A single lysine stands out on the binding surface of this target, an OB-fold domain-containing protein from Burkholderiaceae bacteria. It sits on a strand, close to a patch of hydrophobic side chains and a loop whose backbone is open to hydrogen bonding. The binder is a 77-residue minibinder. Every structure and every change in binding described here is computed rather than measured.

Target: MNKTIIACLLAAPAIAAYAQYTGPGAEAAATTVKQLLDAGKDDQHVVLRGHLVKRVSDEQYRFADNTGQVLVKIDHKRWPAGQPVSDASTVELTGKYDKEFVGTSTVKVDEIKVIQ

Starting binder: GKYIFIYVKDGNIYIETIEEKDGEVARDVIVRIPTDDPNIYLFIEKIYDIDGELANLVVQLITKDQAEKLIKKYERQ

Folding the sequences together gives this model.
């Protein structure tokens, strides 16, 4: 077995994860809305920090951070029990980017945390 | 800042940018599409919130094939 081949195989998964991010708890690095809209991929896991600025429909909200806005889909069951969330609440949204080639792309939210 | 304008003039659809920087205005035409081009469609999607305010706007140039797929999708509803 060639040492070079083993080094190449070991480098691929580790390099992608650790070379760009130094945070030990980087389950998913926080992403800005602009970064998501510019370079996000379909089904990409994302963490967004910002505000739910207005309800658009039954399960759709406009989310904003300092870089832009994106529509998010939040199933009724995802809301934190007993904790009101308003447009003044700073939230962290964890979910998946649903990128559309034609039409509006959204984030399907899996978890909402109120940060302050 | 930078703005994108879309309008129809003299049988063409224009998509252009206006950039304001240090009090100067620059205007560039990005796209000119003859309105009778059978292979180019302009897709516009407006999403309004519960108060009737615009929540999202998408403006895209799409192919005839993409447009036909969208038309079939809505006809089945």
């Amino acid at each position: 077995m060639n040492k070079t081949i083993i080094a190449c195989l070991l480098a691929a998964p580790a390099i992608a994860a650790y070379a760009q991010y130094t945070g030990p708890g980087a389950e998913a690095a926080a992403t800005t809305v602009k970064q998501l809209l510019d370079a996000g991929k379909d089904d990409q896991h994302v963490v967004l920090r910002g505000h739910l600025v207005k309800r658009v429909s039954d399960e759709q909200y406009r989310f904003a951070d300092n870089t832009g806005q994106v529509l998010v889909k939040i199933d009724h069951k995802r809301w934190p029990a007993g904790q009101p969330v308003s447009d003044a609440s700073t939230v962290e949204l964890t979910g998946k980017y649903d990128k559309e080639f034609v039409g509006t792309s959204t984030v399907k939210v899996d978890e909402i945390k109120v940060i302050q | 800042g930078k703005y994108i304008f879309i309008y129809v003039k003299d049988g063409n659809i224009y998509i252009e940018t206006i950039e304001e920087k240090d009090g100067e205005v620059a205007r560039d035409v990005i796209v000119r599409i003859p309105t009778d081009d059978p292979n180019i469609y302009l897709f516009i999607e407006k999403i309004y919130d519960i108060d009737g305010e615009l929540a999202n706007l998408v403006v895209q140039l799409i192919t005839k094939d993409q447009a036909e797929k969208l038309i079939k999708k809505y006809e089945r509803q």

The binder's loop between strands 4 and 5 meets that lysine, the target's Lys54, with salt bridges from Asp49, Asp51 and Glu53. Strands 4 and 5 lie against the target's Val56, Leu71 and the loop from Phe101 to Thr104, which the binder's helix also reaches.

## Design 1: I33K and F43Y

Next to the starting binder, the I33K and F43Y variant is predicted to bind the target far better. On strand 4, the binder's Tyr43 rests against the target's Val102 and Gly103 just as Phe43 does, keeping the aromatic ring and adding a hydroxyl. Position 33, on strand 3, has no lasting contact in either form. The binder's Val25 also gains contact with the target's Gln60, and its Gln66 with Val102. Neither substitution can be credited alone, and both carry forward in the running best.

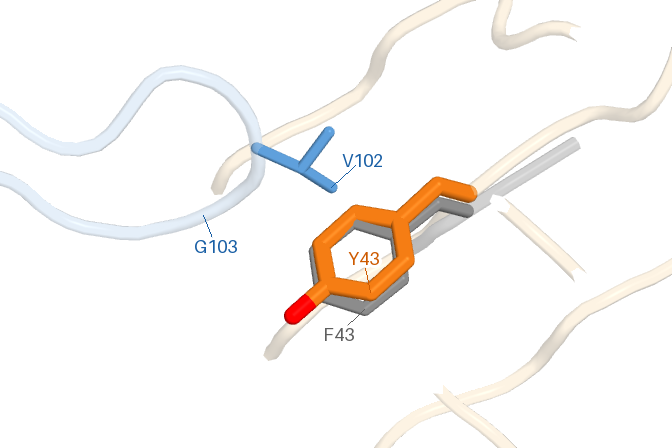
F43Y beside the target's Val102 and Gly103, with the old side chain gray, the new one orange and target residues blue. Here and below, any dashes link polar atoms that lie close in one sampled model; the text follows the consensus of the predictions, so the two can differ.

## Design 2: E45S and D51I

The binder with E45S and D51I is predicted to underperform the running best by a wide margin. It has no reliable pose, so only the old contacts offer clues. The binder's Glu45, on strand 4, hydrogen-bonds to the target's Thr104, including its backbone, and serine may be too short to do so. Isoleucine cannot replace the salt bridge from the binder's Asp51 to Lys54.

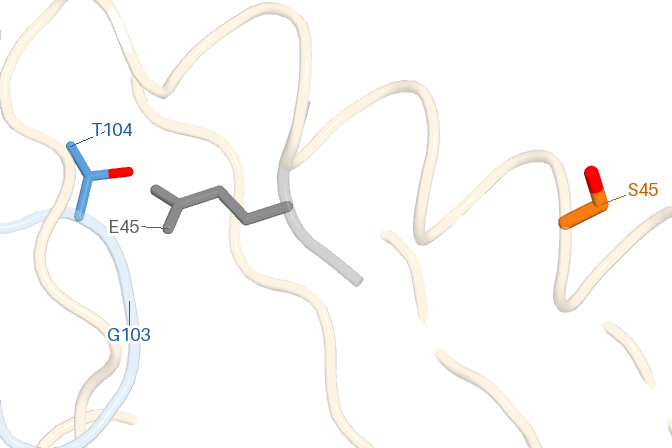
E45S near the target's Gly103 and Thr104, with the variant laid onto the earlier design's pose.

## Design 3: I50K and Q66H

With I50K and Q66H, the predicted association with the target seems to hold. The binder's loop residue 50 keeps its backbone hydrogen bond to the target's Val56, a bond that needs no particular side chain, while trading contact with Arg55 for Ser57. On the helix, His66 lies against the target's Phe101 and Val102 as Gln66 does. The binder's Val25 and Leu70 lose their packing. The running best is unchanged.

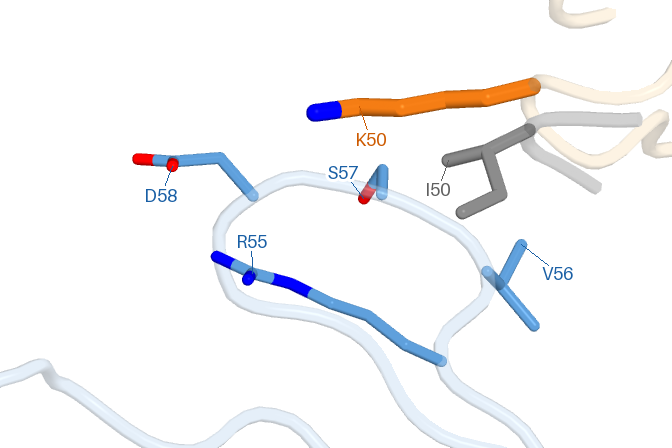
I50K with the target's Arg55, Val56, Ser57 and Asp58.

## Design 4: T17I and D65E

The T17I and D65E variant shows improved predicted binding. Neither the binder's position 17, on strand 2, nor 65, on the helix, touches the target steadily before or after. Elsewhere, the binder's Val25 and Ile50 lose their packing on the target's Gln60 and Arg55, so the contacts do not explain the gain. Isoleucine suits strands and glutamate suits helices, which may steady the binder's fold. Both substitutions join the running best.

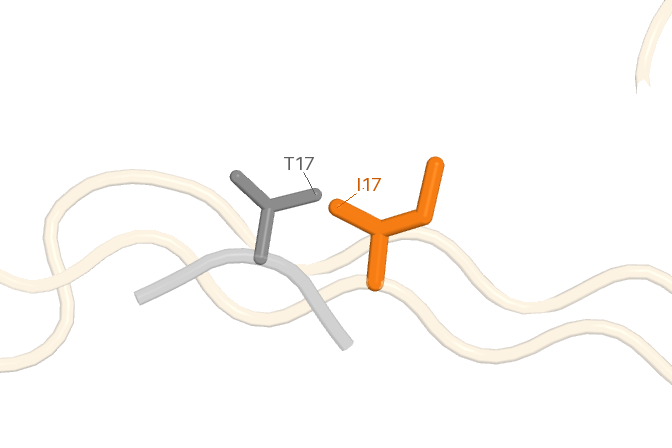
T17I, with the old binder laid onto the new pose and no target residue close enough to draw.

## Design 5: Y48E and E53D

Next to the running best, the Y48E and E53D variant binds far worse in the prediction. The binder's position 48, on strand 4, only grazes the target's Val56 either way. Asp53 actually forms a salt bridge with the target's Lys54, which Glu53 merely brushes in the running best, while the binder's Asn56 loses contact with Leu71. These small shifts hardly account for the drop, though the tyrosine may support the binder's own structure.

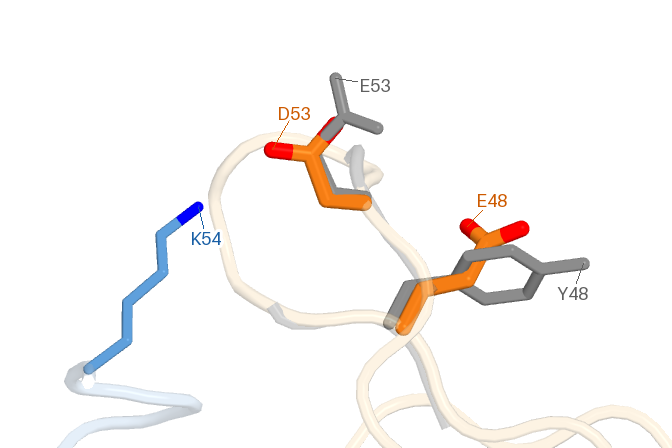
E53D and Y48E, shown with the target's Lys54.

## Design 6: I47T and D49F

The binder with I47T and D49F falls far short of the running best in predicted binding, and its placement on the target is uncertain. The binder's Ile47, on strand 4, normally fits against the target's Leu71 and Thr104, and threonine offers less hydrophobic surface there. Asp49 lies against the target's Lys54 and Val56 and pairs with the lysine's charge, which phenylalanine cannot do. Either loss could be responsible.

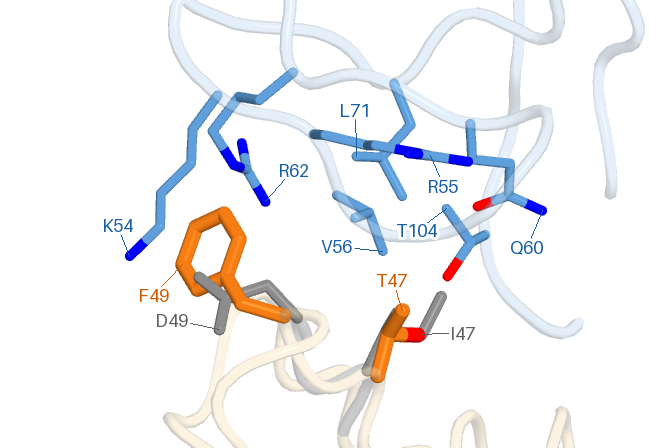
D49F and I47T among the target's Lys54, Arg55, Val56, Gln60, Arg62, Leu71 and Thr104.

## Design 7: V58Q and Q60F

With V58Q and Q60F, the predicted association seems to deteriorate sharply, leaving no trustworthy pose. Both positions lie on the binder's strand 5, where Val58 sits against the target's Gly103 and Thr104, and Gln60 hydrogen-bonds to the backbone of Phe101 and Gly103. A phenylalanine side chain cannot make those bonds, and glutamine puts a longer, polar group in the valine's place. The pair probably spoils the fit to the target's loop.

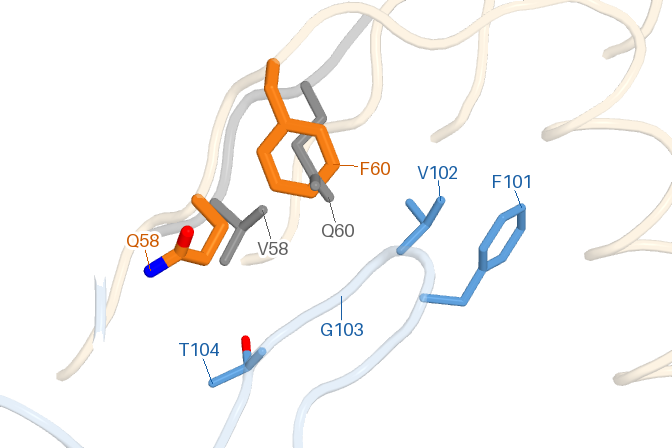
Q60F and V58Q along the target's Phe101, Val102, Gly103 and Thr104.

## Design 8: I47M and D51S

The I47M and D51S variant shows greatly reduced predicted binding, with no dependable pose. Methionine keeps the binder's position 47 hydrophobic, but its flexible chain may fit the target's Leu71 and Thr104 less well than branched isoleucine. Serine removes the charge that the binder's Asp51 offers to Lys54. Both positions have now changed in two weaker designs, though never alone.

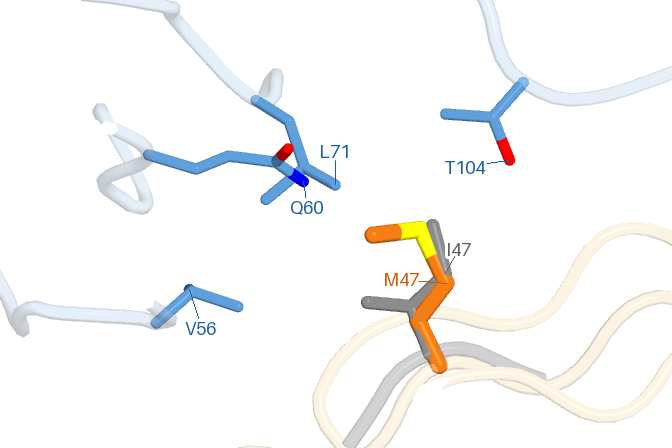
I47M near the target's Val56, Gln60, Leu71 and Thr104, with the variant laid onto the earlier design's pose.

## Design 9: N56Q

Next to the running best, the N56Q variant is expected to bind about equally well. The binder's Asn56, on strand 5, touches the target's Leu71 and hydrogen-bonds to Thr104. The longer Gln56 touches both but lacks the bond, and the binder's Ile47 loses contact with Leu71. That hydrogen bond therefore looks dispensable, at least with glutamine here. The running best keeps asparagine.

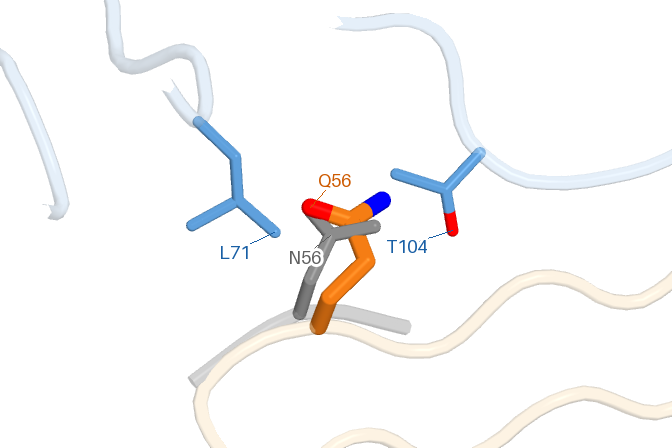
N56Q with the target's Leu71 and Thr104.

## Design 10: A55M and I62P

The binder with A55M and I62P is predicted to trail the running best badly, and it cannot be placed with confidence. On the binder's strand 5, Ala55 nestles against the target's Val56 and Ile62 against Val102. Methionine may be too bulky for the alanine's space. Proline lacks a backbone amide hydrogen and could distort the strand.

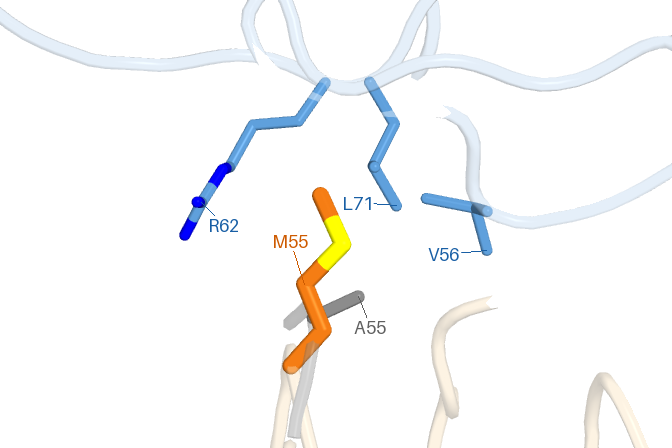
A55M near the target's Val56, Arg62 and Leu71.

## Design 11: E45N and L70F

With E45N and L70F, the modelled association seems to weaken greatly, and no convincing pose emerges. Asparagine is shorter than the binder's Glu45 and uncharged, so it may not sustain the hydrogen bonds to the target's Thr104. Leu70, on the binder's helix, makes only glancing contact with Val102, but a larger ring there could disturb the helix's packing.

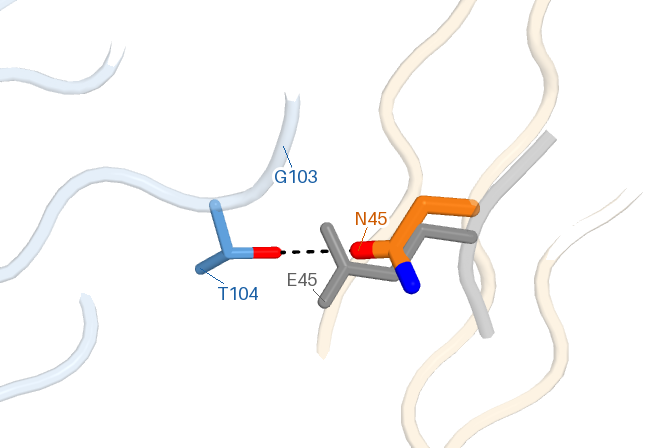
E45N beside the target's Gly103 and Thr104.

## Design 12: K21L and E45R

The K21L and E45R variant shows much poorer predicted binding. The binder's position 21, on strand 2, has no steady contact in either form. Arg45 still hydrogen-bonds to the target's Thr104 but loses the bond to its backbone, plausibly because an arginine side chain donates hydrogen bonds where glutamate accepts them. The binder's Ile47 and Val58 lose packing on Leu71 and Thr104, respectively. Its Glu24 gains contact with the target's Ser57, but its Asp22 comes up against the like-charged Asp58.

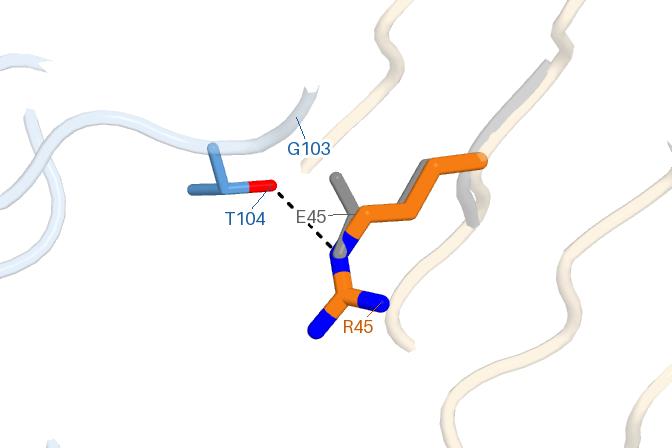
E45R beside the target's Gly103 and Thr104.

## Design 13: N56Q and A67V

Next to the running best, the N56Q and A67V variant is predicted to bind worse. The binder's Gln56 again touches the target's Leu71 and Thr104 without the hydrogen bond, and Ile50 regains contact with Arg55. Position 67, on the helix, makes no steady target contact before or after. Since N56Q alone is about neutral, suspicion falls on A67V or the combination, perhaps because valine suits a helix less well than alanine.

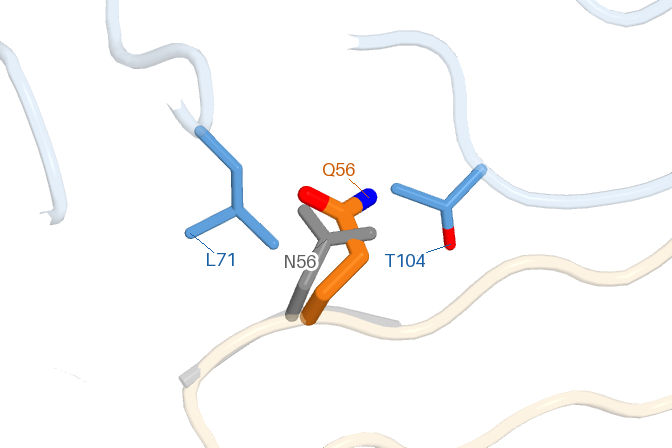
N56Q shown with the target's Leu71 and Thr104.

## Design 14: K21Y and N56M

The binder with K21Y and N56M is expected to underperform the running best severely. The binder's Tyr21 just brushes the target's Arg55 and Asp58, where the lysine has no steady contact. Met56 touches Thr104 but gives up both the hydrogen bond and the contact with Leu71. Glutamine also loses that bond without a clear cost, so the Leu71 contact or the change at 21 is the likelier cause.

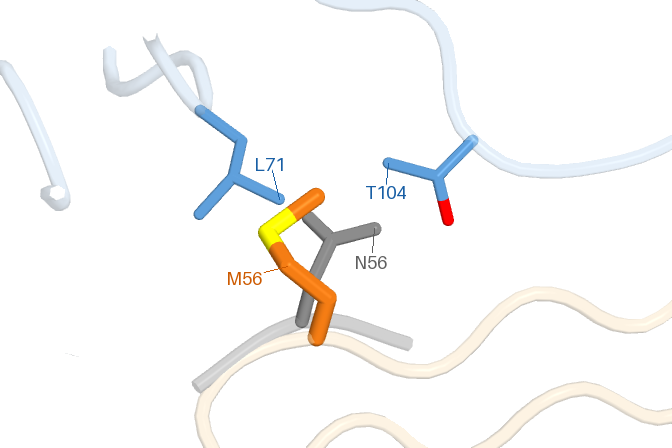
N56M near the target's Leu71 and Thr104.

## Design 15: D49N and L70M

With D49N and L70M, the computed association seems to deteriorate steeply, and the pose is unresolved. Asparagine nearly matches the shape of the binder's Asp49 but lacks the charge for a salt bridge with the target's Lys54. Because the binder's Leu70 hardly reaches Val102, the lost charge is the more obvious explanation, although L70M is not ruled out.

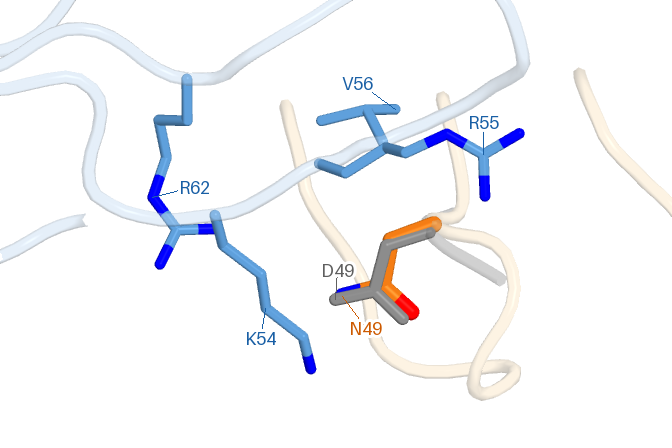
D49N with the target's Lys54, Arg55, Val56 and Arg62, the variant laid onto the earlier design's pose.

## Design 16: R32L

The R32L variant shows greatly improved predicted binding. The binder's position 32, on strand 3, has no steady target contact as either residue, yet new contacts appear elsewhere. The binder's Glu19 hydrogen-bonds to the target's Ser57, Lys21 meets Asp58, and Glu24 forms a salt bridge with Arg55, while Asp49 loses its packing on Lys54 but keeps the salt bridge. The effect is presumably indirect, with leucine perhaps helping strands 2 and 3 settle toward the target. R32L enters the running best.

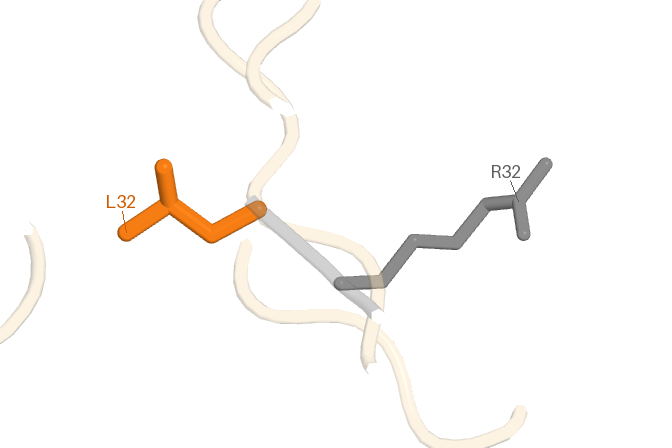
R32L, with no target residue close enough to draw.

## Design 17: E45R and E53Q

Next to the running best, the E45R and E53Q variant binds worse in the model. The binder's Arg45 only skims the target's Gly103 and Thr104, without the glutamate's hydrogen bonds. Neutral Gln53 loses the salt bridge that Glu53 makes to Lys54 in the running best. The binder's Gln60 gains contact with Val102, but Ile47 loses Leu71. Either substitution could contribute, and neither is kept.

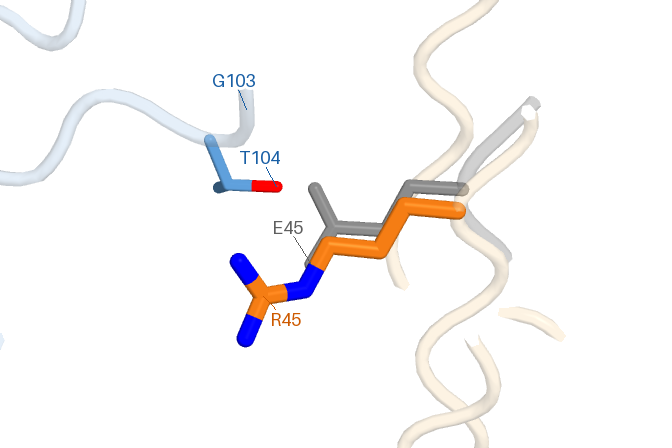
E45R shown against the target's Gly103 and Thr104.

## What the target wants

The best design overall is design 16, which carries T17I, R32L, I33K, F43Y and D65E. It is predicted to bind far better than the starting binder, with a confidently modelled interface.

Final binder: GKYIFIYVKDGNIYIEIIEEKDGEVARDVIVLKPTDDPNIYLYIEKIYDIDGELANLVVQLITKEQAEKLIKKYERQ

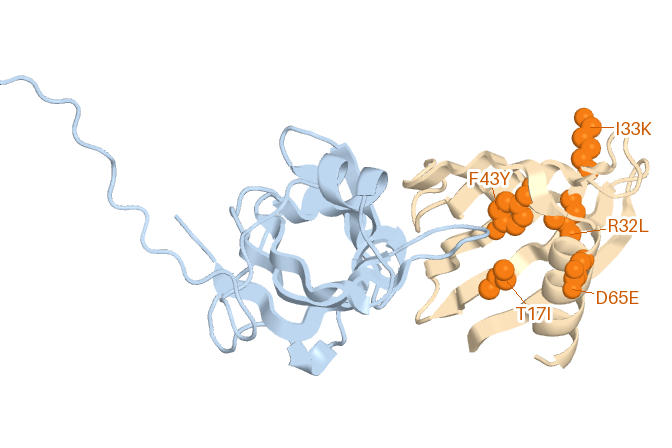
The final complex, with the target pale blue, the binder pale orange and side chains that differ from the start as orange spheres.

The predictions favor acidic residues at binder positions 49, 51 and 53 around the target's Lys54, with the backbone of 50 bonded to Val56. Along the target's loop from Phe101 to Thr104, they favor hydrogen bonds from the binder's Glu45 and Gln60 and an aromatic ring at 43. The binder's Ile47, Val58, Ile62 and small Ala55 supply close hydrophobic packing, and 56 takes asparagine or glutamine against the target's Leu71. In the final model, the binder's Glu19, Lys21 and Glu24 extend the interface to the target's Ser57, Asp58 and Arg55.

The predictions argue against removing the acidic charges, replacing the binder's Glu45, swapping its Gln60 for an aromatic ring, or putting bulk or proline into strand 5. Most of this evidence comes from paired substitutions, so individual assignments remain tentative. The predicted gains come from designs that preserve this central chemistry and change residues outside the interface, most clearly with leucine at binder position 32.